# Antibody Fv variants at the helical face of a Georgenia glutaredoxin

Target, a glutaredoxin from Georgenia (possibly a single domain): MTTRITIVTTPVCHFQEEVRQTLDALARDYPLEVREVALDSREGHALVNAHRPAMMPLVLVDDVYLSEGPLARRSLEGLLLARHEAVPAGR

Starting antibody Fv: VH: EVQLVESGGGLVQPGRSLTLSCGASGFTFSKYDMHWVRQAPGKGLEWVSGIDSDGEDTGYADSVKGRFIISRDNAKNSLYLHMRSLTAEDTALYYCAKDLYGHIYIALRLDYWGQGTLVTVSS VL: QSVLTQPPSVSAAPGQKVAISCSGSTSNIQWMLVSWYQQFPGTAPKLLLYDNNKRPSGIPDRFSGSKSGTSATLGITGLQTGDEAVYFCSTWDVTLDTGLFGGGTKLTVL

Structure prediction before any mutation:
Amino acid sequence: MTTRITIVTTPVCHFQEEVRQTLDALARDYPLEVREVALDSREGHALVNAHRPAMMPLVLVDDVYLSEGPLARRSLEGLLLARHEAVPAGR
Amino acid sequence: EVQLVESGGGLVQPGRSLTLSCGASGFTFSKYDMHWVRQAPGKGLEWVSGIDSDGEDTGYADSVKGRFIISRDNAKNSLYLHMRSLTAEDTALYYCAKDLYGHIYIALRLDYWGQGTLVTVSS
Amino acid sequence: QSVLTQPPSVSAAPGQKVAISCSGSTSNIQWMLVSWYQQFPGTAPKLLLYDNNKRPSGIPDRFSGSKSGTSATLGITGLQTGDEAVYFCSTWDVTLDTGLFGGGTKLTVL
Repeated sequence: MTTRITIVTTPVCHFQEEVRQTLDALARDYPLEVREVALDSREGHALVNAHRPAMMPLVLVDDVYLSEGPLARRSLEGLLLARHEAVPAGR
Repeated sequence: EVQLVESGGGLVQPGRSLTLSCGASGFTFSKYDMHWVRQAPGKGLEWVSGIDSDGEDTGYADSVKGRFIISRDNAKNSLYLHMRSLTAEDTALYYCAKDLYGHIYIALRLDYWGQGTLVTVSS
Repeated sequence: QSVLTQPPSVSAAPGQKVAISCSGSTSNIQWMLVSWYQQFPGTAPKLLLYDNNKRPSGIPDRFSGSKSGTSATLGITGLQTGDEAVYFCSTWDVTLDTGLFGGGTKLTVL
């Protein structure tokens, strides 16, 4: 099962590169689709208005709020493992 | 015959520091993630901190973040909790607990627990 | 009170069954794996179930677990007086980046 990640980004956020690196690393080991949305886009504004993060980047998993600012790799990897474990064996 | 033995608890004044230890035996300590979980007298369980099997990744509950430091010494089969700036809310029985796995302590599969060591923070 | 909500108490007669609920949210129970612990007075908790429904060695099959959406359930059948204890659910929260325990449910066998 592919996990869909949306990251809402700005040009000037220091946490953003670390979050990208975390997502890139996890994408090598887990079925991830990562979509980047600029804050200054129509969709980016809508997502920020809906979730009102205090820090950037805003990260969603399957369109549900996950995090803002720093992203703990251990927590996201735990989520991905739990989804992988739930997929029936034999695929 | 897994055994976890906590020590270092006691009566301390608010604002002071204390270090808890947990001695492990009966399993290959360095293969497993470890946790501290506390229970205030007559209350429920609260996860305090976790550390992965090689000591590279640590996590803390918000209530202790910045005040507590978890560490392990795999050569001595020992887990530690260094507690600073203690308050009355830190009064609890502190359990050392073994996770069923290494490197994935966030699954919280705590298959063995020690007997606990009591920390009382009081004037 | 607790992020994971459990009823404070439940009761049933010997031989009957009970269900103990644990209500959480998307970022914990729905997305993550749930464990259950049994605690007798004056003793450390004991792992009863892990990974939603798996039993460690030595736990009889009258203890079972399930989860639906943001709620997990511990089922106990064939109740015995020796099952009188406090039961805790536990899981990780991905958004809060923390371990969680429910507030505990005291089971009384009447």

The site comprised a helical stretch from R74 to E85, strand residues V61, V64, Y65 and L66, and loop residues Y30 and A72. Antibody residues carry H: (heavy) or L: (light) and are numbered sequentially along each chain; target residues have no prefix. All structures and changes in binding were computed, and none was checked by experiment.

Each trial was built on and compared with the current lead, initially the starting Fv.

## The helix and neighboring strands

Trial 1 combined H:I106→H + L:M32→Q. The isoleucine had packed against R74 and G78, the methionine against G78 and L79. The pair was predicted to diminish binding greatly. No reliable pose emerged. Polar groups may suit the surface around G78 poorly, though neither edit was tested alone.

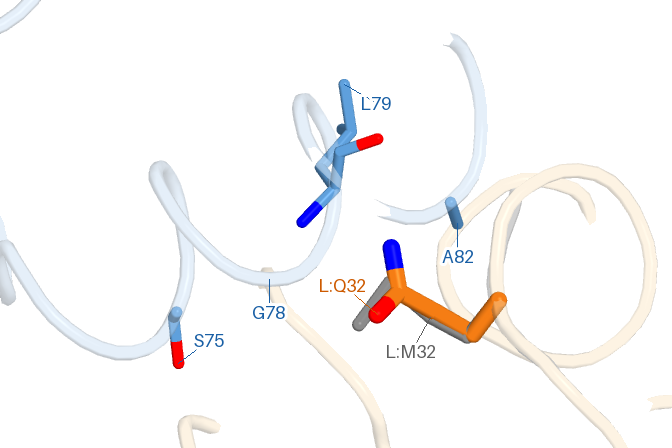
L:M32→Q overlaid on the earlier pose near S75, G78, L79 and A82, with the old side chain gray, the new one orange and target residues blue. In every panel, a dashed line is a polar contact in that particular model; some don't hold up in repeat predictions, and the text doesn't count them.

Trial 2 introduced H:I106→L + L:L33→Y + L:T95→P. Besides the isoleucine on R74 and G78, this replaced a leucine resting on A82 and a threonine that touched L66 and hydrogen-bonded to its backbone. The modelled interface deteriorated sharply, leaving the pose uncertain. Proline cannot donate a hydrogen bond, which is one possible cause among the three changes.

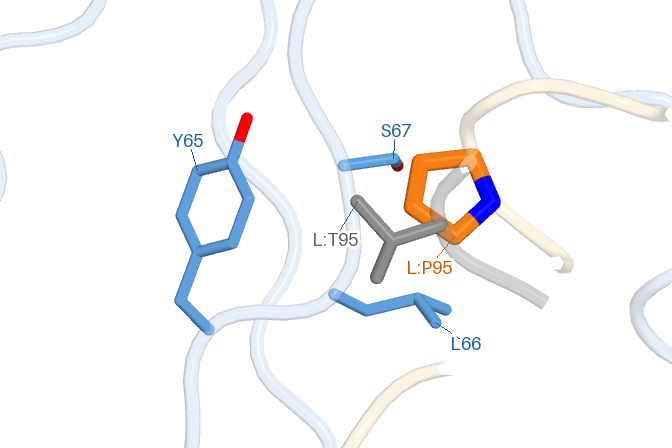
L:T95→P beside Y65, L66 and S67.

In trial 3, L:D93→F replaced a CDR-L3 aspartate that only grazed S75. The variant came out behind in the prediction and could not be placed with confidence. So marginal a contact does not explain the loss; the aspartate may instead support the loop's shape.

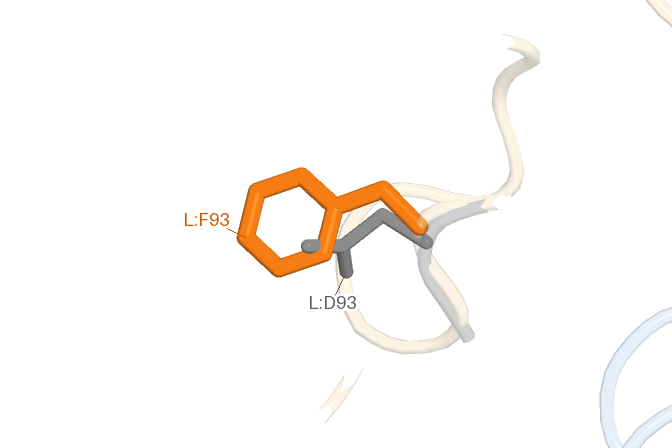
L:D93→F, with no target residue near enough to be drawn.

## Polar contacts at R74 and L66

Trial 4 made H:D57→T + H:I106→S + L:T95→I. The original residues had provided, respectively, a salt bridge to R74, packing on R74 and G78, and the hydrogen bond to the L66 backbone. This set was computed to be highly unfavorable. No dependable pose resulted, plausibly because a charge, a nonpolar contact and the position 95 hydroxyl were removed together.

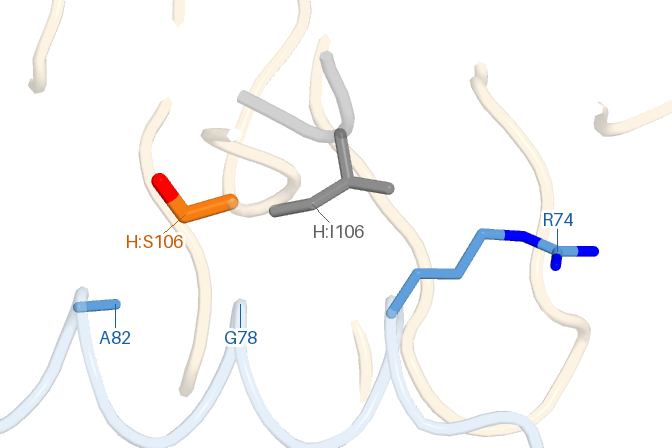
H:I106→S superposed on the earlier pose, with R74, G78 and A82.

Trial 5 tested H:T58→E + L:D93→Y + L:D97→L. H:T58 had made a backbone hydrogen bond to R74, and L:D93 had brushed S75. L:D97 had touched A72, paired with R74 and hydrogen-bonded to S75. The variant was far inferior by the score, and its placement was unresolved. Leucine can make neither polar bond of L:D97, a likely but unisolated contributor.

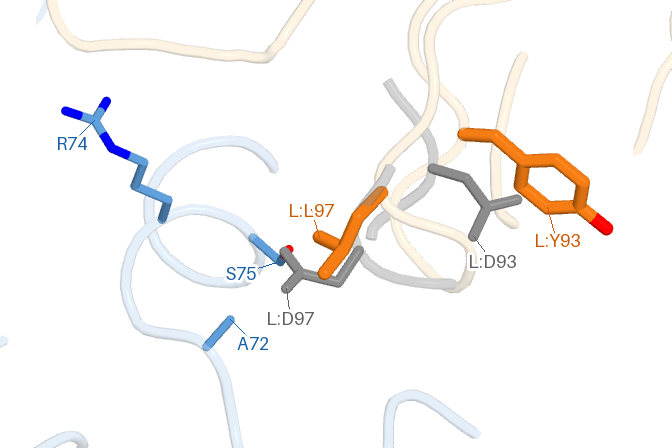
L:D97→L + L:D93→Y near A72, R74 and S75.

## The helix around L81 and A82

Trial 6, H:A107→R, changed a CDR-H3 residue with no consistent target contact. Predicted binding was essentially unchanged, and the edit was not kept. The arginine reached L81 and H:I106 picked up S75, but these additions apparently mattered little.

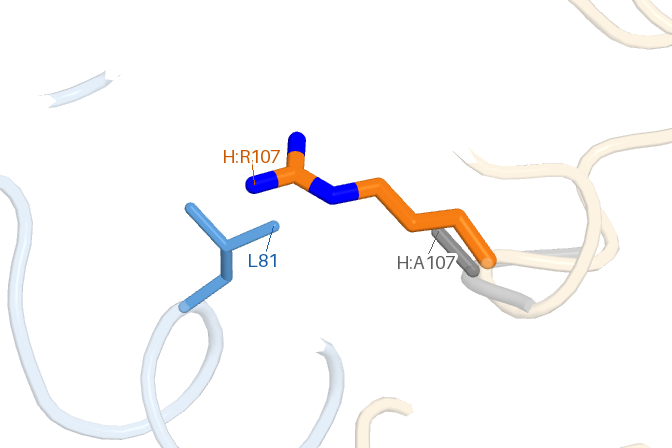
H:A107→R next to L81.

In trial 7, L:L33→N replaced the leucine lying against A82. The variant finished about level in the prediction and was set aside. Asparagine scarcely reached A82, suggesting that the leucine's packing had contributed little.

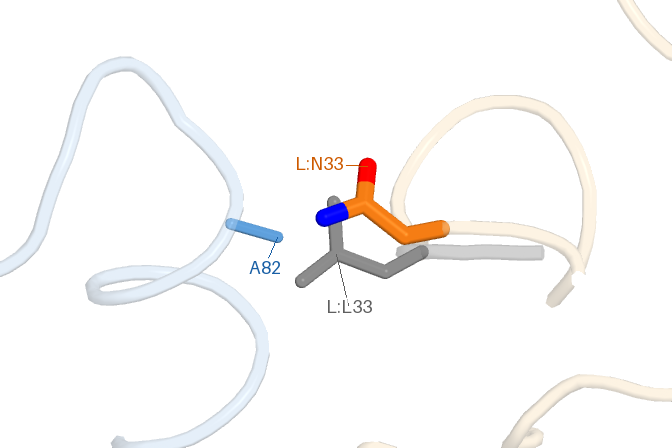
L:L33→N next to A82.

Trial 8 paired H:H103→R + H:A107→R, at positions that had no persistent contact with the target. The pair was predicted to boost binding and became the current lead. Neither arginine made a steady contact in this model, so direct interactions do not explain the gain. Longer-range attraction to E77 and E85 is possible. Since H:A107→R alone had been neutral, the benefit presumably required H:H103→R, by itself or in combination.

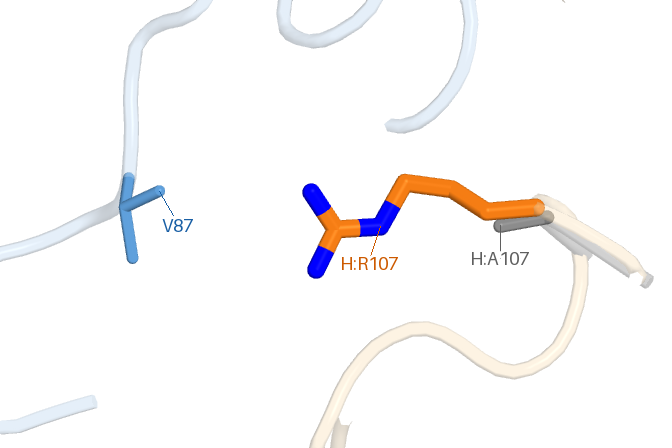
H:A107→R with target residue V87.

## The strand patch and the R74 side of the helix

Trial 9 applied H:I106→L + L:T95→F, again replacing the residue on R74 and G78 and the one bonded to the L66 backbone. The variant fell far behind in the prediction and lacked a credible pose. Loss of the threonine hydroxyl or altered branching at position 106 could each be responsible.

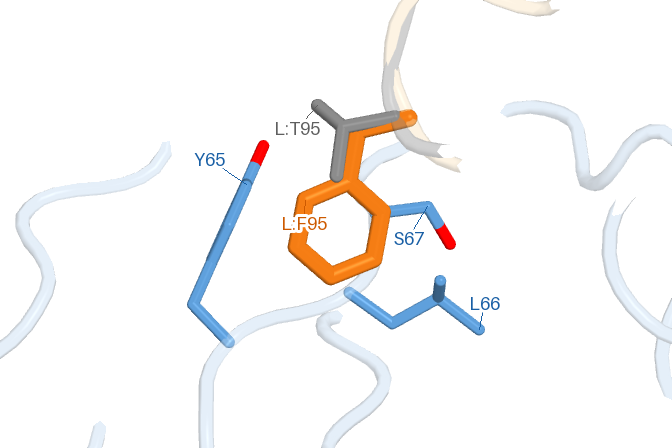
L:T95→F overlaid on the earlier pose beside Y65, L66 and S67.

Trial 10 combined H:G102→L + L:W31→K. The glycine had no stable target contact, whereas the tryptophan covered V61, V64 and L79. The modelled interface deteriorated severely, with no convincing arrangement of the complex. Lysine is probably a poor cover for this hydrophobic patch, although losing glycine could also have strained CDR-H3.

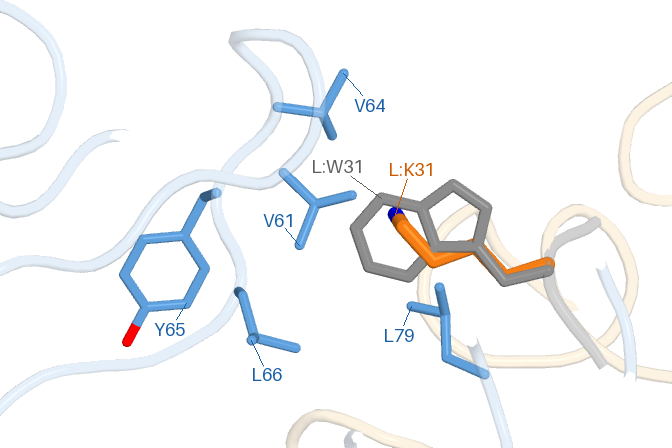
L:W31→K placed on the earlier pose with V61, V64, Y65, L66 and L79.

In trial 11, H:Y105→E replaced a tyrosine that both lay against R74 and hydrogen-bonded to it. The edit was computed to be unfavorable, and the pose became uncertain. Although glutamate complements arginine in charge, an aromatic face against R74 seems to have been more valuable here.

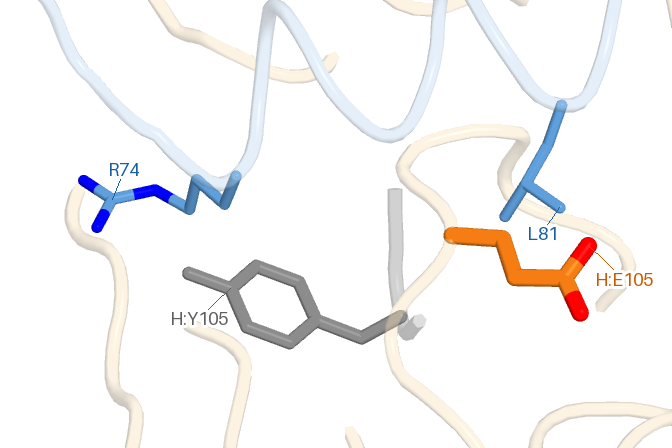
H:Y105→E superposed on the earlier pose near R74 and L81.

Trial 12 made H:D57→S + H:I106→F, exchanging a salt-bridge partner of R74 and the isoleucine on R74 and G78. Together they were predicted to diminish binding substantially. No trustworthy pose was found. Serine lacks the charge and phenylalanine may crowd the helix, but their effects could not be separated.

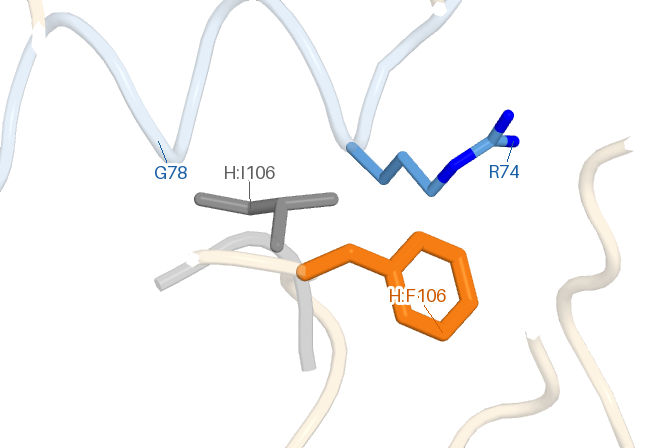
H:I106→F beside R74 and G78.

## Along the helix from R74 to E85

Trial 13 tested L:L33→Y alone, replacing the leucine on A82. The modelled interface improved, and the edit joined the current lead. Tyrosine kept the A82 contact and added a hydrogen bond to E85, probably through a reach that leucine and asparagine lacked. The loss in trial 2 therefore more likely arose from its other edits.

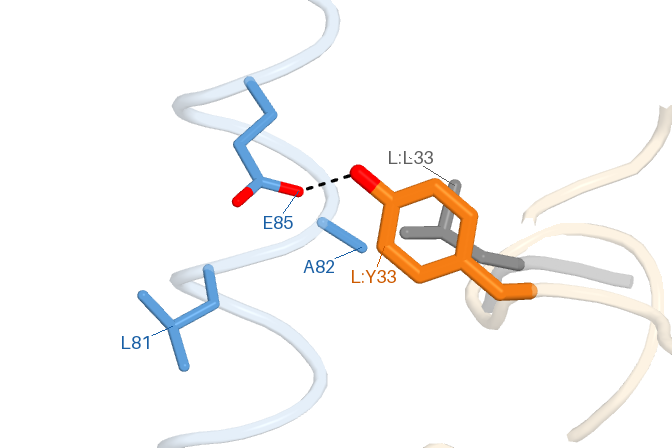
L:L33→Y with L81, A82 and E85.

In trial 14, H:I106→V shortened the side chain contacting R74 and G78. The variant was superior by the score and became the current lead. Valine retained R74 but no longer packed on G78. Keeping isoleucine's β-branch with less bulk may have let the loop fit the helix more comfortably.

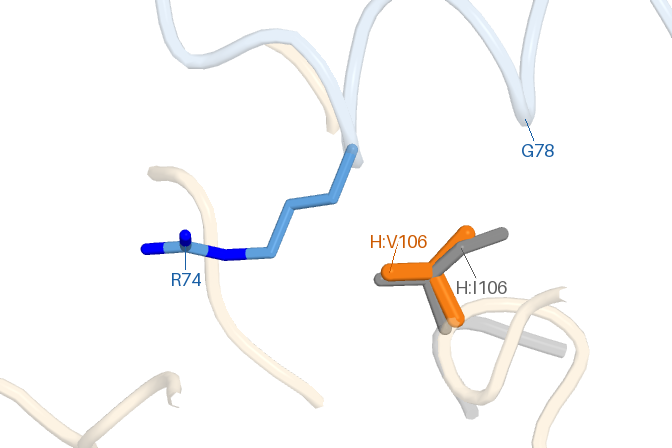
H:I106→V beside R74 and G78.

Trial 15 introduced H:Y101→G + H:I104→H + H:Y105→W. In the current lead, H:Y101 had no steady contact, H:I104 rested on E77, and H:Y105 packed against and hydrogen-bonded to R74. The combination came out ahead in the prediction and was retained. Histidine touched both E77 and L81, tryptophan lay against R74 without the hydrogen bond, and glycine made no lasting contact. A salt bridge from H:R103 to E77, present in the preceding lead, was lost. Broader ring packing may have outweighed the lost polar bonds, but no single edit could be credited.

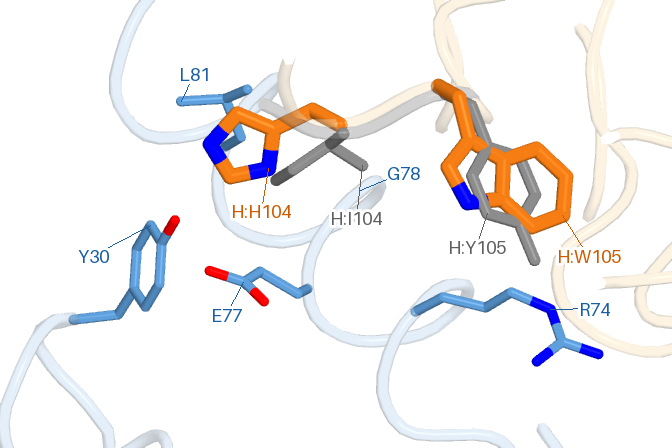
H:I104→H + H:Y105→W among Y30, R74, E77, G78 and L81.

## The assembled interface

The best design was that of trial 15: VH: EVQLVESGGGLVQPGRSLTLSCGASGFTFSKYDMHWVRQAPGKGLEWVSGIDSDGEDTGYADSVKGRFIISRDNAKNSLYLHMRSLTAEDTALYYCAKDLGGRHWVRLRLDYWGQGTLVTVSS VL: QSVLTQPPSVSAAPGQKVAISCSGSTSNIQWMYVSWYQQFPGTAPKLLLYDNNKRPSGIPDRFSGSKSGTSATLGITGLQTGDEAVYFCSTWDVTLDTGLFGGGTKLTVL

It carried H:Y101→G + H:H103→R + H:I104→H + H:Y105→W + H:I106→V + H:A107→R + L:L33→Y. It was far superior to the starting Fv by the score, and its interface was modelled with confidence.

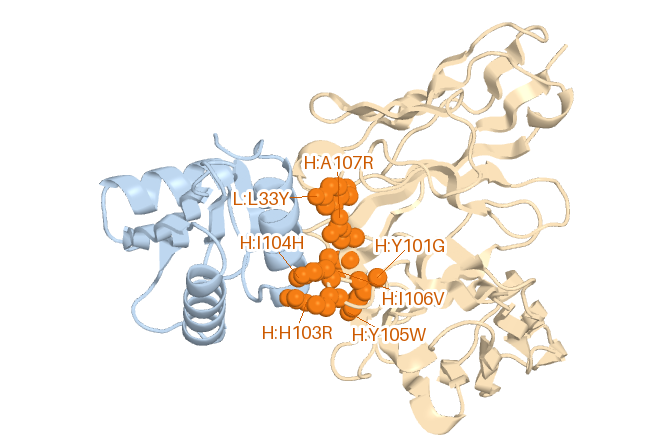
The final complex, with the target pale blue, the binder pale orange and side chains differing from the start as orange spheres.

## What this target wants from a binder

The predictions favored surrounding R74 with acidic partners at H:57 and L:97, a backbone hydrogen bond from H:T58, an aromatic ring at H:105 and a compact, β-branched side chain at H:106. The neighboring S75 hydrogen-bonded to L:W92 and L:D97.

The best models covered the patch of V61, V64, L66, G78 and L79 with nonpolar L:W31, L:M32 and L:V94, while L:T95 bonded to the L66 backbone. Farther along the helix, they favored side chains able both to pack and to reach acidic residues: L:Y33 spanned A82 and E85, H:H104 touched E77 and L81, and H:R107 ultimately lay on L81 and formed a salt bridge with E85.

The predictions argued against glutamate at H:105 and phenylalanine at L:93. Less certainly, because the evidence came from combined edits, they disfavored neutralizing the acidic partners of R74, replacing L:T95, putting polar residues at L:31 or L:32, and using leucine, phenylalanine or polar residues at H:106.